Researcher: The binder covers a largely helical, hydrophobic surface, edged with charged residues, on a Cullin N-terminal domain-containing protein from Coptis chinensis.

Target sequence: MKLEPLKNVGLLCFHDLVYEKVKVSVKDVVICLINREREGELIDRALLKDVSDVFVEMGMGGMYCYENDFEAALLDDTSTYYCIKGNKWIEEDSCELYMLKVEECLRLEKDRVLSYLHSSSEQKVLERVQQQLYVKLQTRQCLENERSQLENEHSRLLFSSLRID

Starting minibinder: DEEEEEAEEEMFEFLDGFMKKLLKILEAYLEEDRKKEDDEDDDDDDDEEEKEGERAPVMMPELKEMREEVRRKLRRYAREQR

Modeller: The structures and outcomes here are all computed, so experiments might disagree. Substitutions are always in the binder, and each variant is compared with the reference, the best design so far.

Researcher: Phe18 touches target Phe14, Val54, Glu57 and Met58, and Glu32 forms a salt bridge with target Arg36. What is the impact of Phe18Leu with Glu32Tyr?

Modeller: Negligible, the model predicts. Leu18 keeps only target Phe14, and Tyr32 rests against Arg36. Neither the ring at 18 nor the salt bridge seems essential.

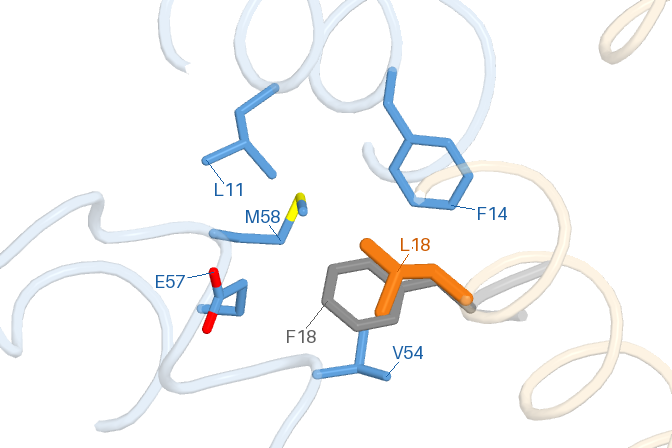
Phe18Leu near target Phe14, Val54 and Glu57, with the old side chain gray, the new one orange and target residues blue. The close-ups each come from a single predicted structure, whose polar contacts are dashed; the text counts only contacts that most of the models share.

Researcher: Tyr77 lies against target Pro5, Leu6 and Val9. Does Tyr77Trp weaken or strengthen binding?

Modeller: Neither; predicted binding is steady. The larger ring finds the same partners.

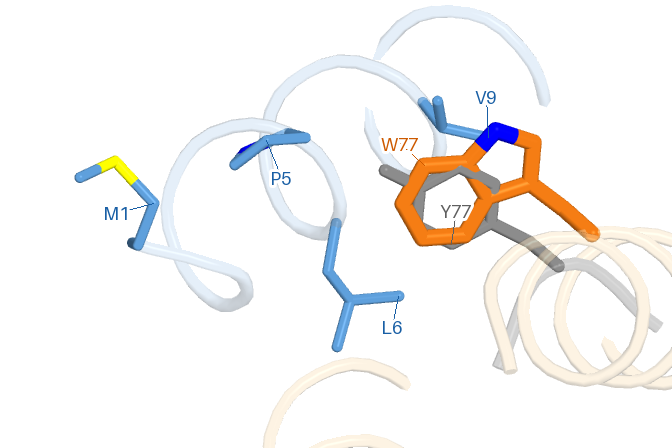
Tyr77Trp near target Pro5, Leu6 and Val9.

Researcher: Does Tyr77Leu, at that same patch, enhance affinity over the reference?

Modeller: No, predicted affinity is comparable. Leucine keeps only target Val9, while binder Glu69 gains a salt bridge to target Lys21. The site appears tolerant.

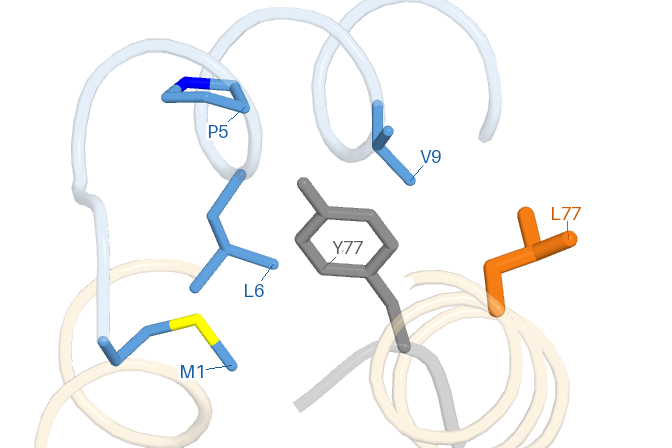
Tyr77Leu near target Pro5, Leu6 and Val9.

Researcher: Lys24 touches target Leu47, and Gln81 target Met1. What happens with Lys24Gln and Gln81Glu?

Modeller: Predicted binding is roughly unchanged. Gln24 still meets Leu47, which presumably needs no charged partner, and Glu81 loses its contact.

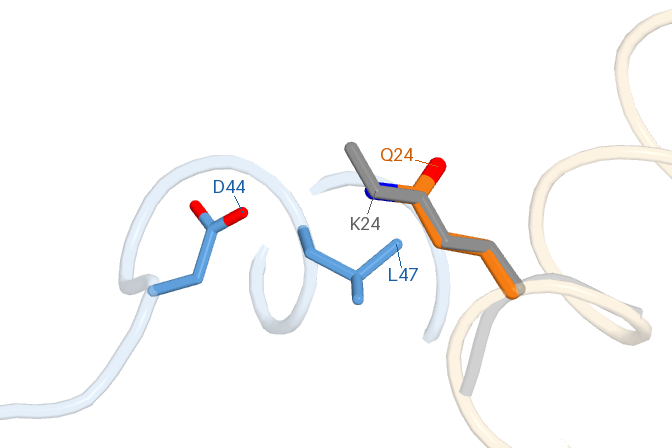
Lys24Gln near target Asp44 and Leu47.

Researcher: Met11 touches target Leu6 and Lys7, while Glu80 has no lasting contact. Is Met11Trp with Glu80Arg harmful or helpful?

Modeller: Harmful, by prediction. Trp11 adds target Leu11, but binder Leu15 loses it, and Arg80 stays unengaged. The rigid ring may crowd its neighbour, though the substitutions aren't separated.

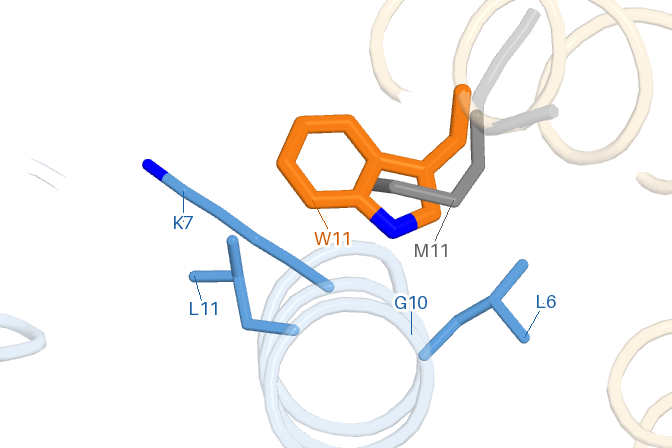
Met11Trp near target Leu6, Lys7 and Leu11.

Researcher: Leu22 sits among target Phe14, Val26 and Val54, Tyr77 has its usual patch, and Ala78 touches target Met1. How do Leu22Tyr, Tyr77Met and Ala78Leu change affinity?

Modeller: They are expected to lower it. Tyr22 adds target Tyr19, Val22, Val51 and Phe55, Met77 keeps only Val9, and Leu78 grazes Leu6. Binder Glu4, Met11 and Leu15 lose contacts. A bulky ring with a polar tip may suit this greasy pocket poorly, but any of the three could be responsible.

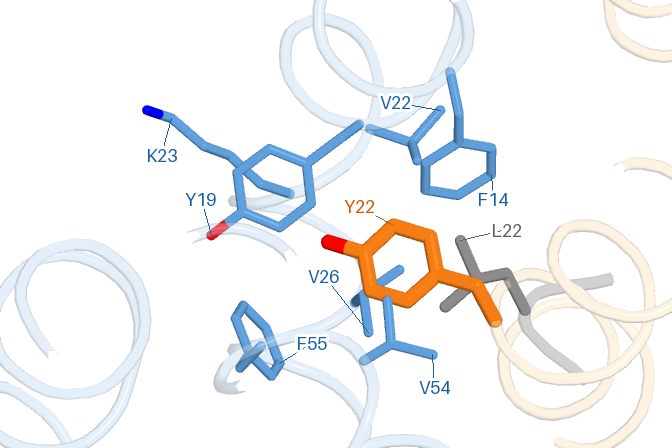
Leu22Tyr near target Phe14, Tyr19, Val26 and Phe55.

Researcher: Back at Gln81, beside target Met1, how would you describe the impact of Gln81Leu?

Modeller: Most likely negligible, as modelled. Leu81 meets target Pro5 and Val9 instead, while binder Glu4 loses Met1, perhaps an even trade.

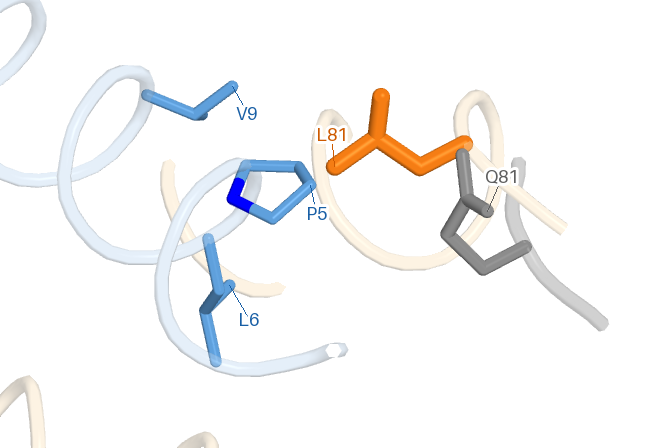
Gln81Leu near target Pro5, Leu6 and Val9, with the old binder laid onto the new pose.

Researcher: Tyr29 rests on target Val29. Does Tyr29Gly weaken or strengthen binding?

Modeller: It strengthens predicted binding and becomes the reference. Gly29 only brushes Val29, but binder Ile25 trades target Leu33 for Val26 and Val30, and binder Glu32 picks up Leu33. Glycine usually destabilizes helices, yet removing the ring may let this one settle better.

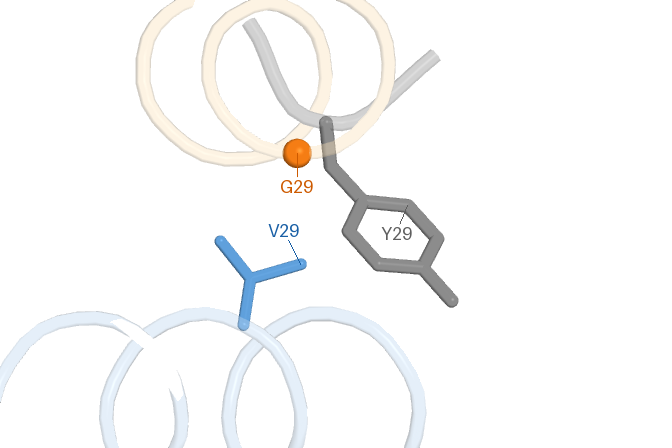
Tyr29Gly beside target Val29.

Researcher: Glu62 has no lasting target contact. Does Glu62Gln enhance affinity?

Modeller: No, computed affinity is comparable. Gln62 also stays clear of the target.

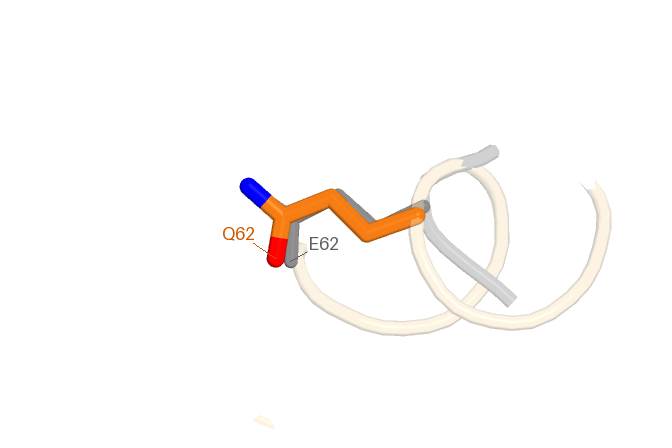
Glu62Gln, with no target residue close enough to draw.

Researcher: Leu15 lies against target Gly10, Leu11 and Phe14. What happens with Leu15Phe?

Modeller: Predicted binding gets weaker. The ring keeps those partners, but binder Leu22 loses target Val54. Extra bulk may lever the helix out of position.

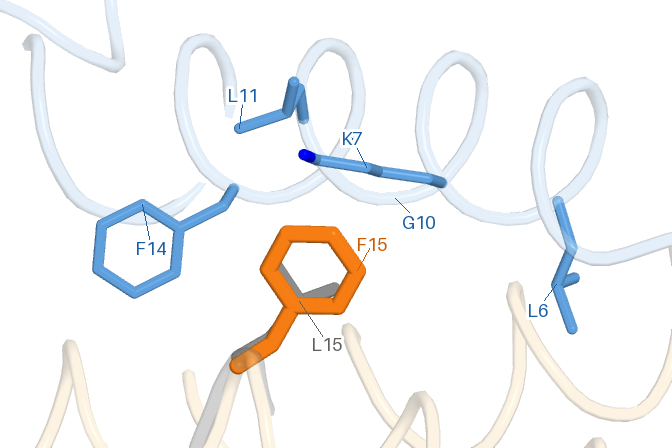
Leu15Phe near target Gly10, Leu11 and Phe14.

Researcher: Phe18 still touches target Phe14, Val54, Glu57 and Met58, while Gln81 now has no lasting partner. Is Phe18Gln with Gln81Asn harmful or helpful?

Modeller: Neither; it is predicted to be roughly neutral. Gln18 keeps target Phe14 and Val54, and Asn81 skims Met1.

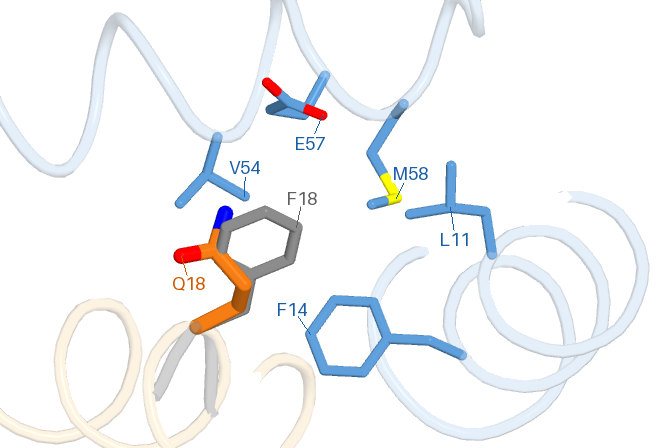
Phe18Gln near target Phe14, Val54 and Glu57.

Researcher: How does Phe18Gln alone change affinity?

Modeller: The prediction leaves it unchanged. Glutamine again keeps target Phe14 and Val54, suggesting that this border between hydrophobic and charged surface accepts a polar side chain.

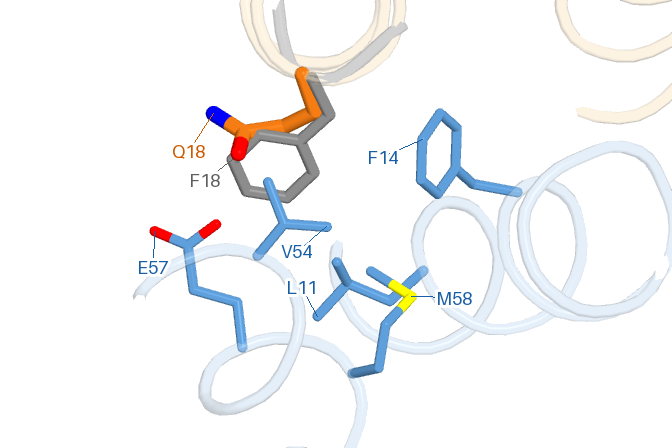
Phe18Gln alone, near target Phe14, Val54 and Met58.

Researcher: Ile25 touches target Val26, Val29, Val30, Leu47 and Val51. Glu32 touches target Leu33 and bridges to Arg36, with the like-charged Glu41 nearby. What is the impact of Ile25Leu with Glu32Ala?

Modeller: Negligible, by prediction. Leu25 keeps the same partners, and the Ala32 backbone hydrogen-bonds to Arg36. Again the salt bridge looks dispensable.

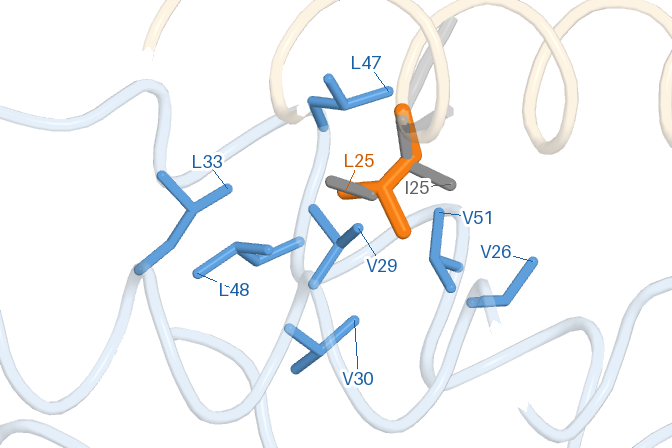
Ile25Leu among target Val26, Val29, Val30, Leu47 and Val51.

Researcher: Ala28 has no lasting target contact. Does Ala28Met weaken or strengthen binding?

Modeller: Neither; modelled binding holds steady. Met28 reaches target Leu33 as binder Glu32 loses it, so the contact may simply change hands.

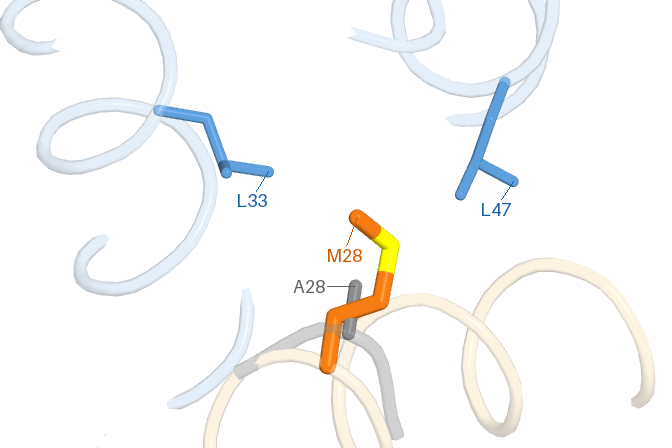
Ala28Met near target Leu33 and Leu47.

Researcher: Phe18 has the same partners as before, and Leu63 has none. Does Phe18Gln with Leu63Phe enhance affinity?

Modeller: Yes, predicted affinity is enhanced, and both enter the reference. Gln18 touches target Phe14 and hydrogen-bonds to Glu57, while Phe63 reaches target Val22. Since Phe18Gln alone is neutral, the new ring probably makes the difference by extending the hydrophobic contact, though it may need Gln18.

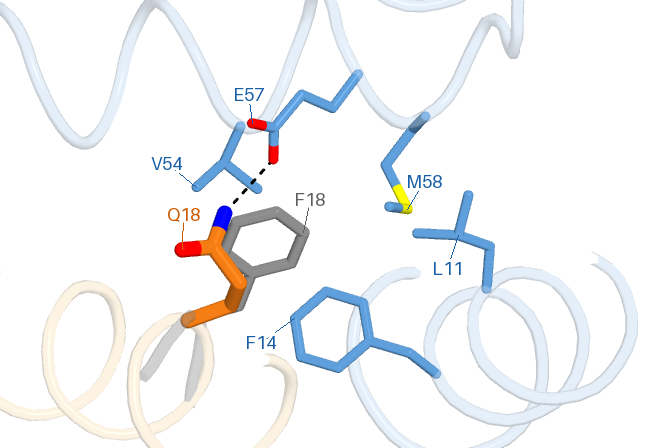
Phe18Gln near target Phe14, Val54 and Glu57.

Researcher: Binder Phe14 grazes target Leu11 and Glu57, Glu32 bridges to target Arg36, and Lys73 touches target Cys13. What happens with Phe14His, Glu32Ala and Lys73Tyr?

Modeller: Predicted binding improves, and all three join the reference. His14 hydrogen-bonds to Glu57, Ala32 just brushes Arg36, and Tyr73 covers target Val9 as well as Cys13. A donor beside an acid and a ring on nonpolar surface are both plausible gains, but neither is isolated.

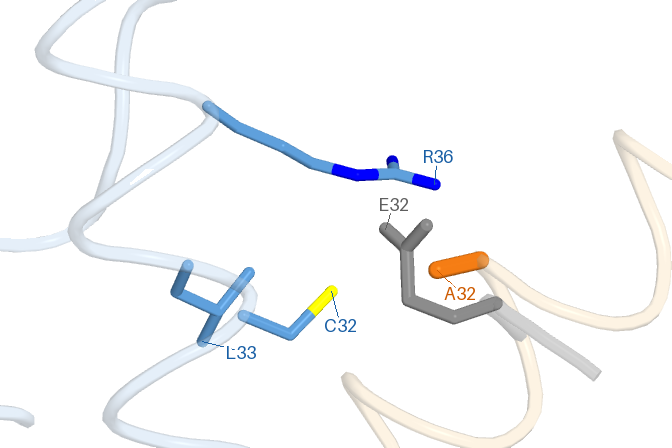
Glu32Ala near target Cys32, Leu33 and Arg36.

Researcher: Met11 now touches target Leu6, Lys7, Gly10 and Leu11, Met19 touches target Phe14 and Val18, and Asp33 has no lasting partner. Are Met11Leu, Met19Gly and Asp33Glu together harmful or helpful?

Modeller: Harmful, the model predicts. The binder's new Leu11 keeps only target Leu6 and Lys7, Gly19 hardly reaches Phe14, and Glu33 stays unengaged. Lost hydrophobic packing is the likely cause, though the blame can't be divided.

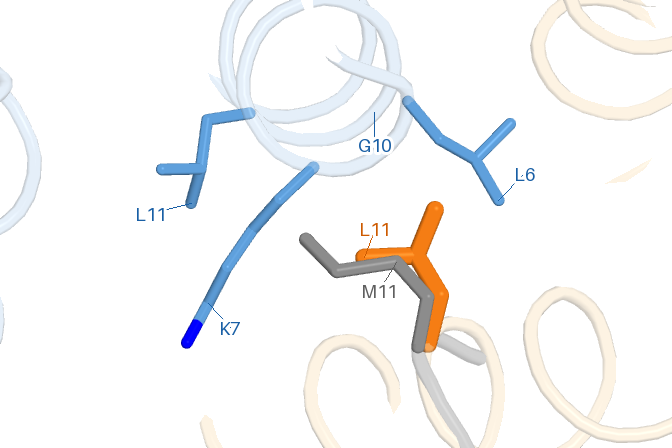
Met11Leu near target Leu6, Lys7, Gly10 and Leu11.

Researcher: Which design is best overall?

Modeller: The one carrying Phe14His, Phe18Gln, Tyr29Gly, Glu32Ala, Leu63Phe and Lys73Tyr. It is predicted to be far better than the start, with a confidently modelled interface.

Final sequence: DEEEEEAEEEMFEHLDGQMKKLLKILEAGLEADRKKEDDEDDDDDDDEEEKEGERAPVMMPEFKEMREEVRRYLRRYAREQR

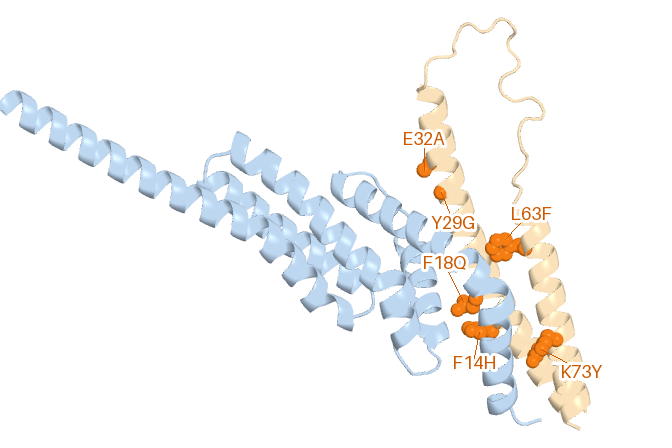
The final complex, with the target pale blue, the binder pale orange and side chains that differ from the start as orange spheres.

Researcher: What does this target want from a binder?

Modeller: The predictions favor medium-sized hydrophobic side chains along the binder's first helix: Met11, Leu15, Met19, Leu22, Ile25 and Leu26. These cover the target from Leu6 through Phe14 to Val26 and Val54. They also favor glycine over tyrosine at binder position 29, and the best design offers target Glu57 hydrogen-bond donors from positions 14 and 18.

On the second helix, they favor rings at 63 and 73, facing target Val22, Val9 and Cys13, alongside the unchanged hydrophobic Met66 and Val70. Positions 77 and 81 look tolerant, and a salt bridge to target Arg36 seems unnecessary. The predictions argue against phenylalanine at 15 and, less certainly because those substitutions come in groups, against large rings at 11 or 22 and shorter side chains at 11 and 19.